Mutating a nanobody against a Bacteroidota cAMP-binding domain

The target was a Bacteroidota cAMP-binding domain of the kind found in CRP or in regulatory subunits of cAMP-dependent protein kinases.

Target sequence: MQKFIDHIKRYVVLNETETQFLISKVNVLTVKKKEFLLQEGNVCKANYFVEEGLLRMFFINEKGVEQITQFALENWWLSDYMSFTKQLNAQFCIQAVEQSEVIAIPYYIQDELFEKLPQLEKYFRMVMQRAYAASQMRFKYFYDYSKEENYRQFVSLFPEFVQRIPQYMLASYLGLTPEYLSELRKKN

Starting nanobody, numbered sequentially along the chain: QVQLQESGGGLVQAGGSLRLSCAASGNINSKDVMGWYRQAPGKEREFVASISYGGDANYADSVKGRFTISRDNAKNTVYLQMNSLKPEDTAVYYCAVTTPLSDNLWDITTYWGQGTQVTVSS

Backbone model:
Amino acid sequence: MQKFIDHIKRYVVLNETETQFLISKVNVLTVKKKEFLLQEGNVCKANYFVEEGLLRMFFINEKGVEQITQFALENWWLSDYMSFTKQLNAQFCIQAVEQSEVIAIPYYIQDELFEKLPQLEKYFRMVMQRAYAASQMRFKYFYDYSKEENYRQFVSLFPEFVQRIPQYMLASYLGLTPEYLSELRKKN
Amino acid sequence: QVQLQESGGGLVQAGGSLRLSCAASGNINSKDVMGWYRQAPGKEREFVASISYGGDANYADSVKGRFTISRDNAKNTVYLQMNSLKPEDTAVYYCAVTTPLSDNLWDITTYWGQGTQVTVSS
Repeated sequence: MQKFIDHIKRYVVLNETETQFLISKVNVLTVKKKEFLLQEGNVCKANYFVEEGLLRMFFINEKGVEQITQFALENWWLSDYMSFTKQLNAQFCIQAVEQSEVIAIPYYIQDELFEKLPQLEKYFRMVMQRAYAASQMRFKYFYDYSKEENYRQFVSLFPEFVQRIPQYMLASYLGLTPEYLSELRKKN
Repeated sequence: QVQLQESGGGLVQAGGSLRLSCAASGNINSKDVMGWYRQAPGKEREFVASISYGGDANYADSVKGRFTISRDNAKNTVYLQMNSLKPEDTAVYYCAVTTPLSDNLWDITTYWGQGTQVTVSS
């Protein structure tokens, strides 16, 4: 749980009493490789922080193919946010890519958390602002560049991430076939 | 904030070699990716090479096998060894440092150097 607490402390002050209160209200989950935290059609009942490991978010398209829309590494948050905030059926699945430890903040404890720790509203506002900015940039790259150009840009910008994820998942994320991605990797 | 200082550009005959250096000052950390881009007159800036803190290098197809990127993490300095230079390598070469702004994949900013001219005569 150290990364979770340290991440919050980058943005706001938590004393020891406040830290122990926060720890008492969240759940620590060990999630095995391929285990689901959320399946499409269910309600997303928690917001997830990655303490260790790797998660992916994806949906199944009309052709029955997995389309990955997001990943989450250590210190990242991941949820189907429409489902989480509105308690409506999820449009996405969230799944562990490797064995992971995640911190789950249940939807139903948020009112108590923000009442007792109002500084957490600043924390989540700042975290969500950065996540939104990242999403805007991803869409800009998606619309500005061909799939080959997006691959080249992605590798140049995120070389360590490319090494960490399975090739076929990277292909899905970039809108490429695994075979085409393999060909592009040989050229580099 | 990151400040970048390039050096090592100049005029060289085709087939020759140059070594570019770029010293970075300011807040450089293990998540920053250092690299080189170039821009020929009338063309868009194009990727040349990048290198992670851990030494994972990537190259544009046009320079692969001729250029080598390296970094000295103790000095926050990135190098580009350019061998077998061709007239089409003539460009302003820019040092770049790409810095994560948060723990989100696309939430980044890129700092640019002033550029150094490389001219390869035939």

All structures and binding changes described here were computed, and none was measured.

The first candidate changed three residues in the nanobody's CDR3 loop: Leu101 to Asp, Asp103 to Thr and Asn104 to Tyr. On the target, Leu101 had grazed Arg130, Asn104 had rested on Ala131 and Ala134, and Asp103 had made a salt bridge to Arg10 and hydrogen bonds to His7 and Trp76. The predicted effect was strongly negative, and the starting design remained the baseline. No reliable pose emerged, so losing the polar bonds of Asp103 was only one possible cause.

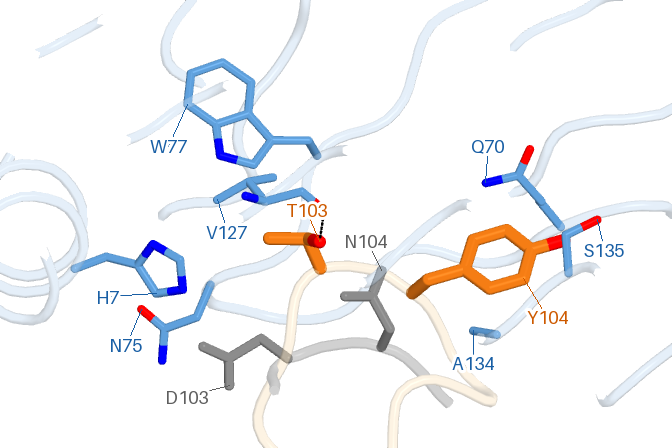
Asp103 to Thr and Asn104 to Tyr with target His7, Gln70 and Ala134, showing old side chains in gray, new ones in orange and target residues in blue. The close-ups each come from a single predicted structure, whose polar contacts are dashed; the description keeps to bonds found in a majority of the models.

The next candidate mutated Asn104 to Arg alone, at the contact with target Ala131 and Ala134. Its predicted effect was positive, and it became the baseline. Arg104 kept both alanines and reached target Trp76. The pose shifted, costing Asp103 its salt bridge but bringing the nanobody's framework residues Tyr37 and Phe47 against target Tyr145, Gln153 and Glu149. The benefit may have come as much from this reseating as from arginine's longer reach.

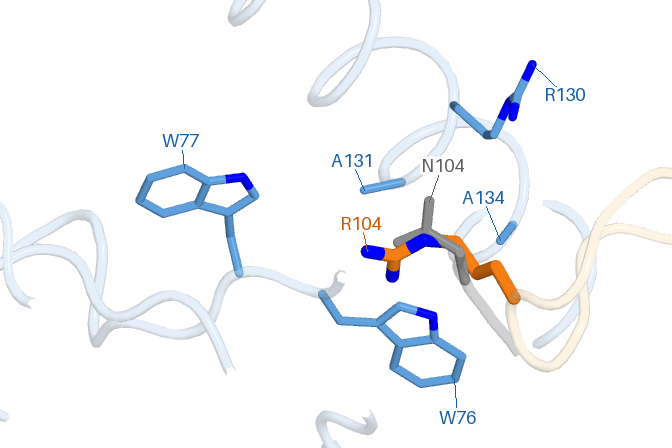
Asn104 to Arg with target Trp76, Ala131 and Ala134.

Ser52 to Asn in CDR2 was then combined with Thr99 to Ser and Arg104 to His in CDR3. Ser52 had lain against target Ser156, Thr99 had no stable partner, and Arg104 had touched Trp76 and the two alanines. The predicted effect was negative, so the baseline stood. His104 retained only target Ala131, and Asn52 scarcely met Ser156. Thinner packing at either site could have explained the decline.

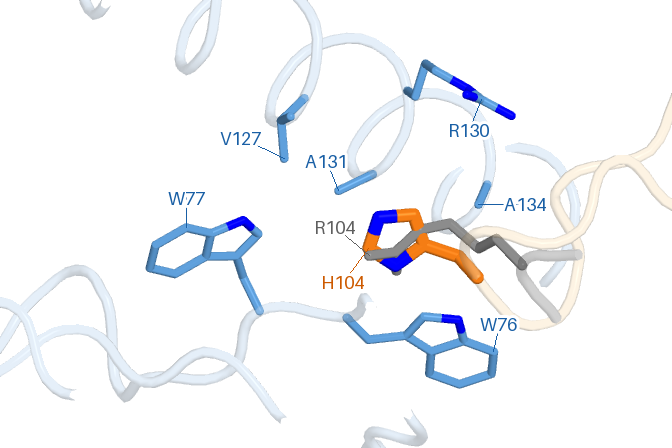
Arg104 to His with target Trp76, Ala131 and Ala134.

Another candidate carried Ser50 to Leu and Tyr59 to Val in CDR2, plus Thr98 to Ile in CDR3. Of the old residues, only Thr98 had a steady contact, with target Leu157. The predicted effect was large and positive, and all three mutations joined the baseline. Leu50 now lay on target Gln153 and Ser156, Ile98 stayed on Leu157, and Val59 brushed Arg152. Nonpolar side chains probably covered this helix better than small hydroxyl-bearing ones, though the credit could not be divided here.

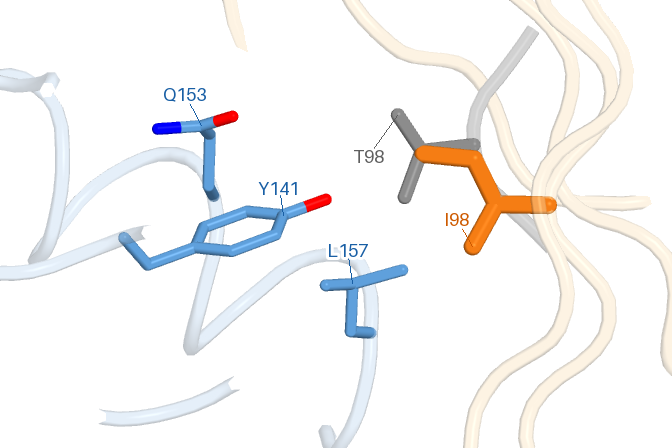
Thr98 to Ile with target Tyr141, Gln153 and Leu157.

Val59 to Tyr came next, together with Leu105 to Pro. Val59 had only skimmed target Arg152, whereas Leu105 sat in an aromatic cluster of target Trp76, Phe154, Phe158, Phe161 and Tyr173. The predicted effect was neutral, and neither mutation was kept. Tyr59 remained marginal, while Pro105 held Trp76, Phe158 and Phe161, and Leu50 gained target Leu157. Proline's nonpolar ring seemed an adequate substitute despite its smaller footprint.

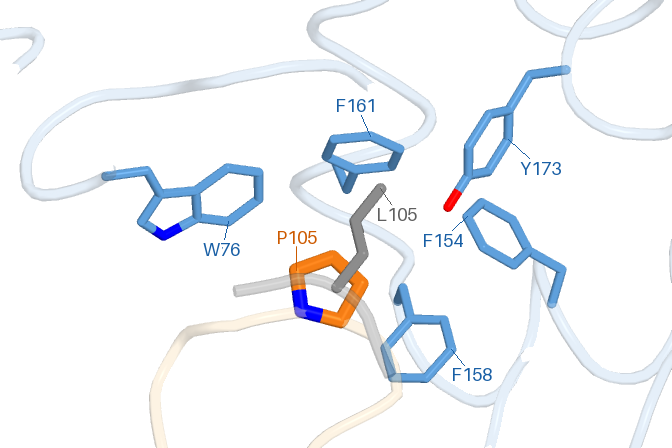
Leu105 to Pro with target Trp76, Phe154, Phe158, Phe161 and Tyr173.

Leu105 to Pro, in that same cluster, was then paired with Thr109 to Tyr, at a CDR3 position with no steady target contact. This pairing had a positive predicted effect and became the baseline. Pro105 packed as in the previous candidate, and Leu50 again reached target Leu157. Tyr109 found no stable partner, so the contacts did not explain the gain. An indirect influence on loop shape was possible.

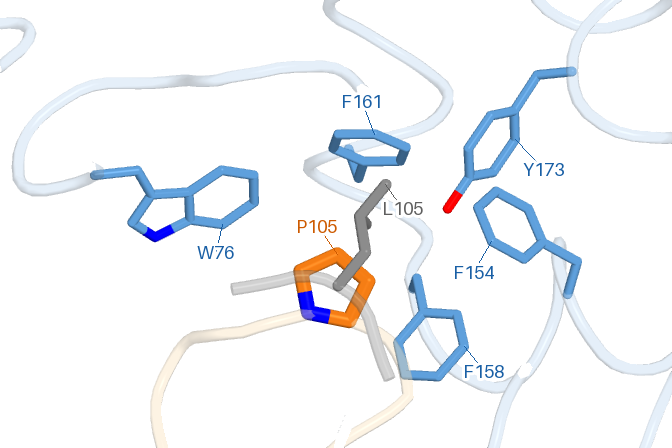
Leu105 to Pro with the target's aromatic residues Trp76, Phe158 and Phe161.

The following candidate mutated Asp103 to Val. By now the aspartate made only glancing contact with target Arg10 and Trp76. The predicted effect came out negative, leaving the baseline in place. Val103 just touched Trp76 and no longer met Arg10. Charges attract over a distance, so the aspartate may have helped near Arg10 even without a steady salt bridge.

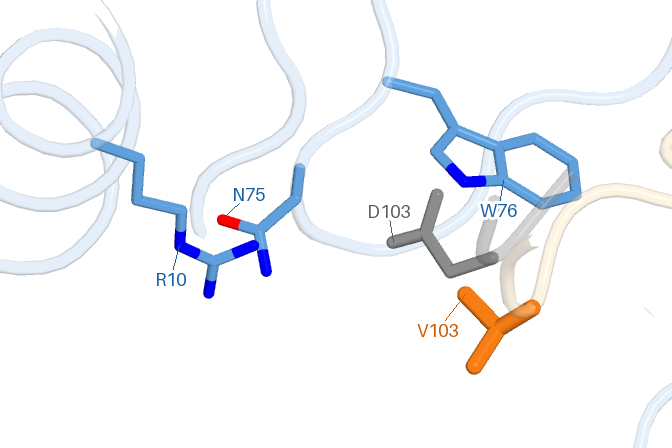
Asp103 to Val with target Arg10, Asn75 and Trp76.

Leu50 to Ser, Val59 to Tyr and Arg104 to His were tried together. On the target, Leu50 had covered Gln153, Ser156 and Leu157, Val59 had grazed Arg152, and Arg104 now leaned on Arg130 and Ala131. A strongly negative predicted effect ruled the set out. Ser50 offered a hydrogen bond to Ser156 in place of leucine's broad packing, His104 lay on Ala131 and Ala134, and the nanobody's Phe47, Asn58 and Asp61 each lost an interaction. Loosening around position 50 was a plausible cause, but the histidine could also have contributed.

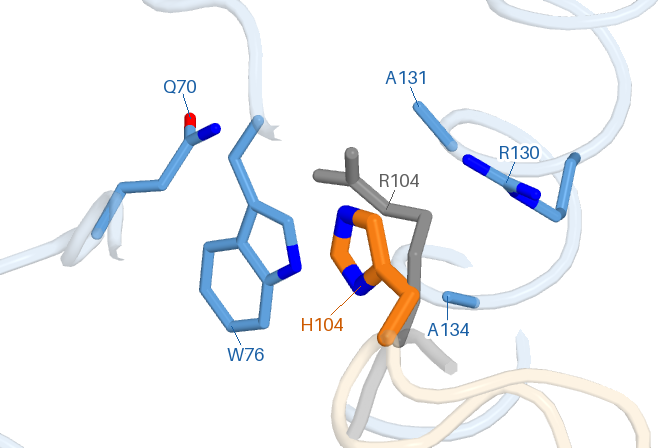
Arg104 to His with target Arg130, Ala131 and Ala134.

A single mutation, Pro105 to Leu, revisited the contact with target Trp76, Phe158 and Phe161. The predicted effect was negligible, and proline stayed. Leu105 added target Phe154, while Leu50 lost Leu157. With the two residues roughly interchangeable, the earlier gain seemed more likely to have come from Tyr109.

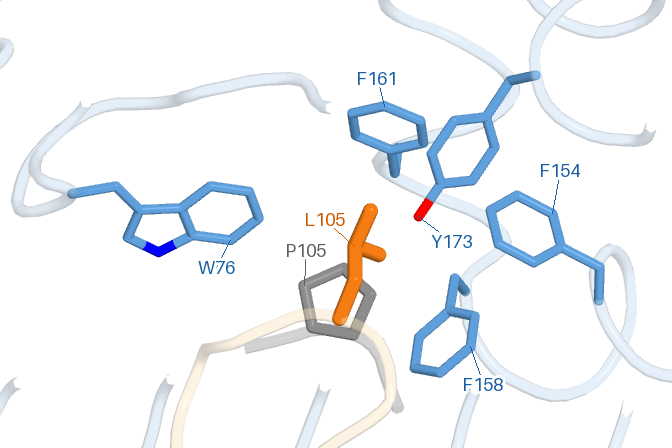
Pro105 to Leu with target Trp76, Phe154, Phe158 and Phe161.

Ile98 to Val was next joined with Pro105 to Met. Ile98 had rested on target Leu157, and Pro105 on its three aromatic partners. Together they had a neutral predicted effect, and the baseline was retained. Val98 kept Leu157, and the flexible Met105 reached all five rings of the cluster. Both sites appeared to accept nonpolar side chains of different sizes, with no evident reward for touching more residues.

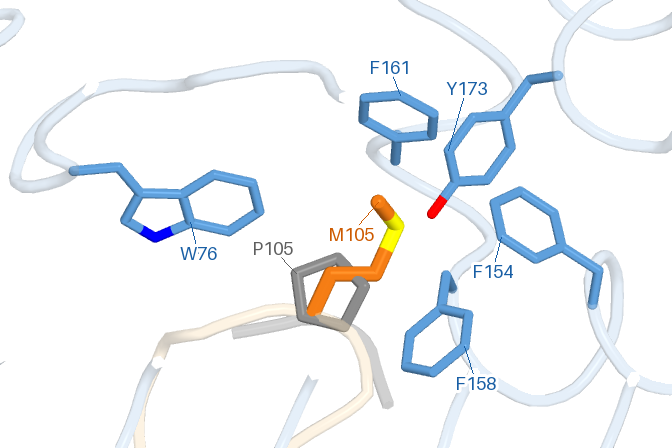
Pro105 to Met with target Trp76, Phe154, Phe158, Phe161 and Tyr173.

One candidate combined Val33 to Asp in CDR1 with Ser102 to Arg and Pro105 to Ile. Val33 had packed against target Leu157, Ser102 had skimmed Arg130, and Pro105 had occupied the aromatic cluster. The predicted effect was sharply negative, and the candidate was dropped. It gave no trustworthy pose to inspect. An acid against Leu157 or an added positive charge near Arg130 could each have been costly, and a poor fit for the branched isoleucine could not be excluded.

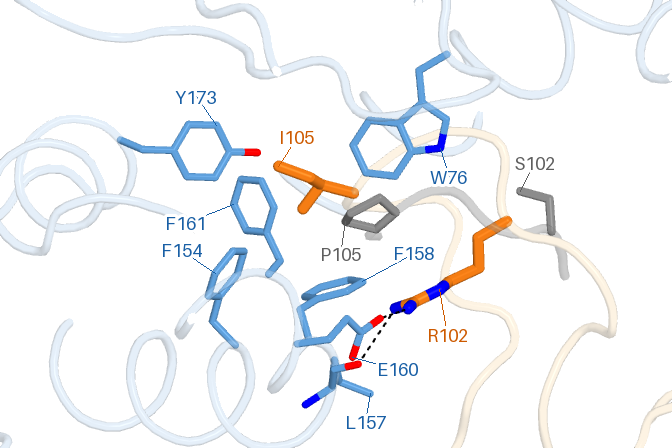
Pro105 to Ile and Ser102 to Arg with target Trp76, Leu157, Phe158 and Phe161.

Three CDR3 mutations followed: Leu101 to Glu, Arg104 to Ser and Ile108 to Val. On the target, Leu101 had brushed Arg130, Arg104 had lain on Arg130 and Ala131, and Ile108 had packed against Met137, Tyr141 and Phe158. Their predicted effect was large and negative, so none was carried forward. The nanobody adopted a different pose, with Glu101 forming salt bridges to target Arg10 and Arg130 and Ser104 hydrogen bonding to the Ala134 backbone. Val108 left its nonpolar patch entirely. The new polar bonds apparently could not compensate for abandoning the old fit.

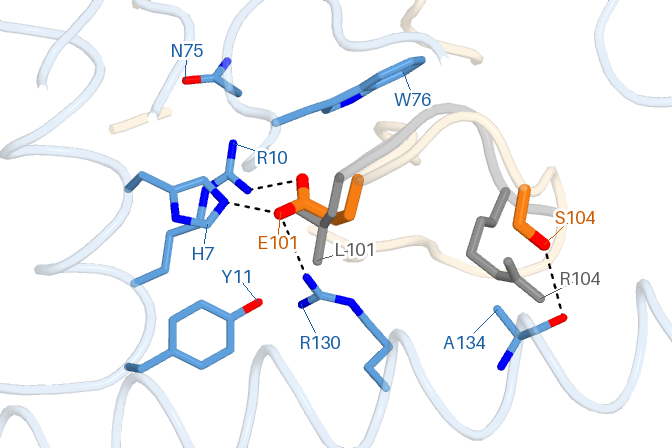
Arg104 to Ser and Leu101 to Glu with target Arg10, Arg130 and Ala134, the old nanobody overlaid on the new pose.

Ile98 to Arg was tested alone, at the contact with target Leu157. The predicted effect was strongly negative, and isoleucine was kept. Arg98 still touched Leu157 and added hydrogen bonds to target Tyr141 and Gln153, but Phe47 lost target Tyr145 and Leu50 lost Leu157. A long, charged side chain probably disturbed its neighbors and was costly to bury where the compact isoleucine and valine had fitted.

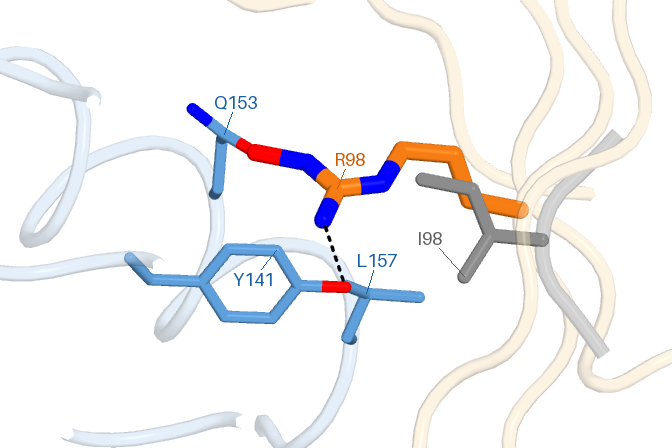
Ile98 to Arg with target Tyr141, Gln153 and Leu157.

Leu50 to Ser was also tested alone, replacing the side chain that spanned target Gln153, Ser156 and Leu157. Its predicted effect was heavily negative, and the baseline held. Ser50 made no steady contact, the pose shifted, and the nanobody's Tyr37 and Phe47 lost packing on target Tyr145, Arg152 and Gln153. This isolated the value of Leu50, which seemed both to cover the helix and to keep the neighboring framework seated.

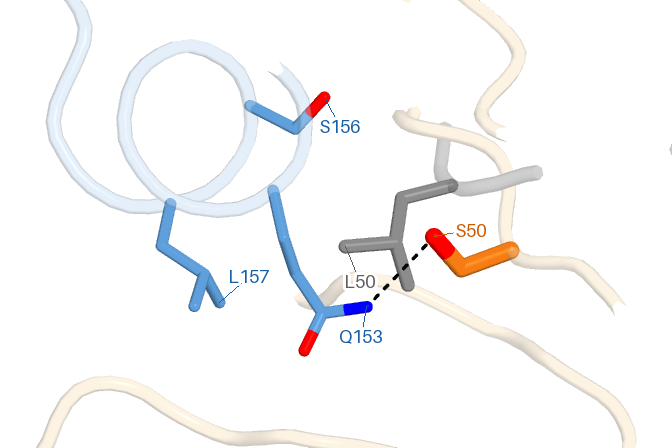
Leu50 to Ser with target Gln153, Ser156 and Leu157.

The next candidate paired Asn58 to His in CDR2 with Asp103 to Phe. Asn58 had packed on target Arg152 and hydrogen bonded to Ser156, while Asp103 had lightly touched Arg10 and Trp76. The pair was set aside after a negative predicted effect. His58 lay on target Val155 and Ser156 without the hydrogen bond, and Phe103 only grazed Trp76. Losing either that bond or the acid near Arg10 could have been responsible.

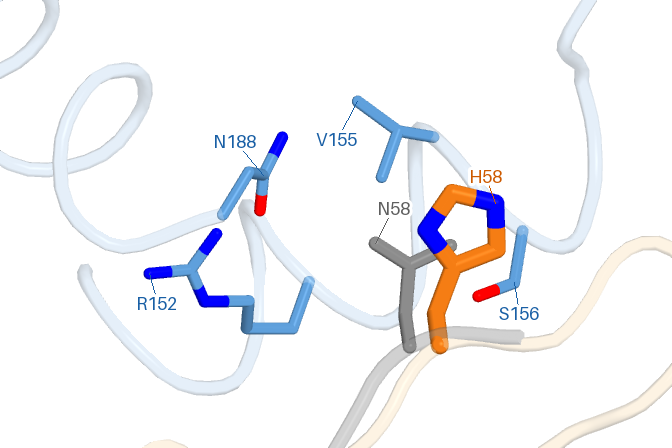
Asn58 to His with target Arg152, Val155 and Ser156.

Arg104 to Val was combined with Asp107 to Trp. Both old residues had touched target Arg130, Asp107 through a salt bridge, and they had also rested on Ala131 and Ala134 respectively. The predicted effect proved strongly negative, and the baseline was unchanged. Val104 moved onto target Trp76, while Trp107 lay across Arg130, Ala133 and Ala134. The broader ring probably did not replace the lost charge pairing, although removing Arg104 may have mattered too.

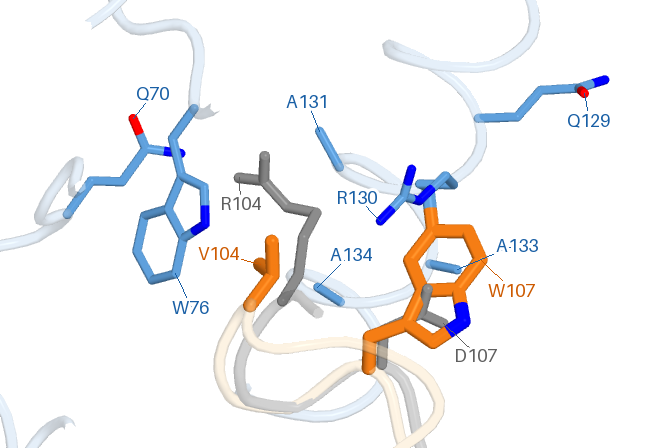
Asp107 to Trp and Arg104 to Val with target Trp76, Arg130, Ala133 and Ala134.

Val33 to Phe, at the contact with target Leu157, was tried with Asp103 to Val, beside target Arg10 and Trp76. The predicted effect was negative, and both were discarded. Phe33 still packed on Leu157, and Val103 again only skimmed Trp76. The result resembled that of Val103 alone, suggesting that the larger ring at position 33 offered little.

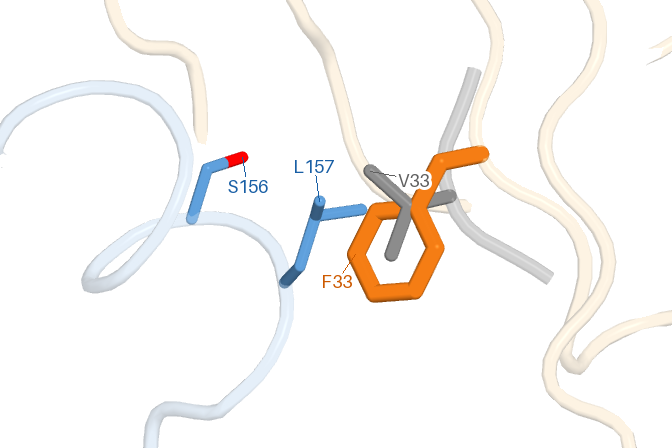
Val33 to Phe with target Ser156 and Leu157.

A further candidate carried Asn58 to Arg, Leu101 to His and Ile108 to Thr. On the target, Asn58 had engaged Arg152 and Ser156, Leu101 had grazed Arg130, and Ile108 had covered Met137, Tyr141 and Phe158. The predicted effect was large and negative, so the baseline stayed. Arg58 brought its positive charge close to target Arg152, and His101 remained marginal. Thr108 kept Phe158 and hydrogen bonded to Tyr141 but lost Met137. Charge repulsion and reduced nonpolar packing were both plausible causes.

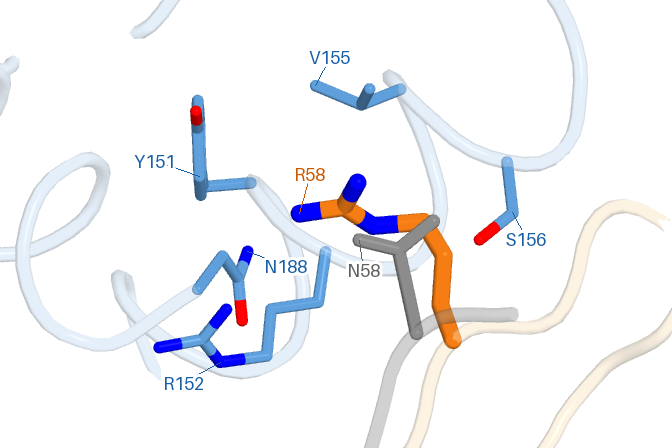
Asn58 to Arg with target Arg152, Val155 and Ser156.

The best design overall was therefore the sixth candidate, carrying Ser50 to Leu, Tyr59 to Val, Thr98 to Ile, Asn104 to Arg, Leu105 to Pro and Thr109 to Tyr. Their combined predicted effect was strongly positive relative to the start, and the interface was modelled with confidence.

Final nanobody: QVQLQESGGGLVQAGGSLRLSCAASGNINSKDVMGWYRQAPGKEREFVALISYGGDANVADSVKGRFTISRDNAKNTVYLQMNSLKPEDTAVYYCAVITPLSDRPWDIYTYWGQGTQVTVSS

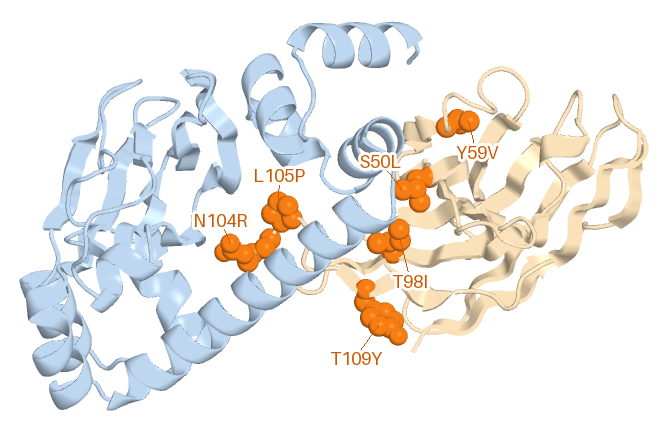
The whole final complex, with the target in pale blue, the nanobody in pale orange and side chains that differ from the start as orange spheres.

The predictions favored nonpolar coverage of two target regions. On the helix bearing Gln153, Ser156 and Leu157, the nanobody did best with leucine at 50 and compact nonpolar residues at 33 and 98, supported by framework Tyr37 and Phe47. Around target Phe158, position 105 accepted proline, leucine or methionine, beside Ile108 and Trp106. That tryptophan was never mutated, but it packed broadly and hydrogen bonded to target Tyr173.

Around these regions, the predictions favored Arg104 by target Ala131, Asp103 near target Arg10 and, less directly, Tyr109. Asp107 paired with target Arg130 and Asn58 bonded to target Ser156 also looked worth keeping, though neither was changed alone. The clearest things to avoid were serine at 50, arginine at 98 and valine in place of the acid at 103. Evidence from combined mutations also argued against an acid facing target Leu157, positive charge beside target Arg152, and trading established nonpolar packing for new polar bonds.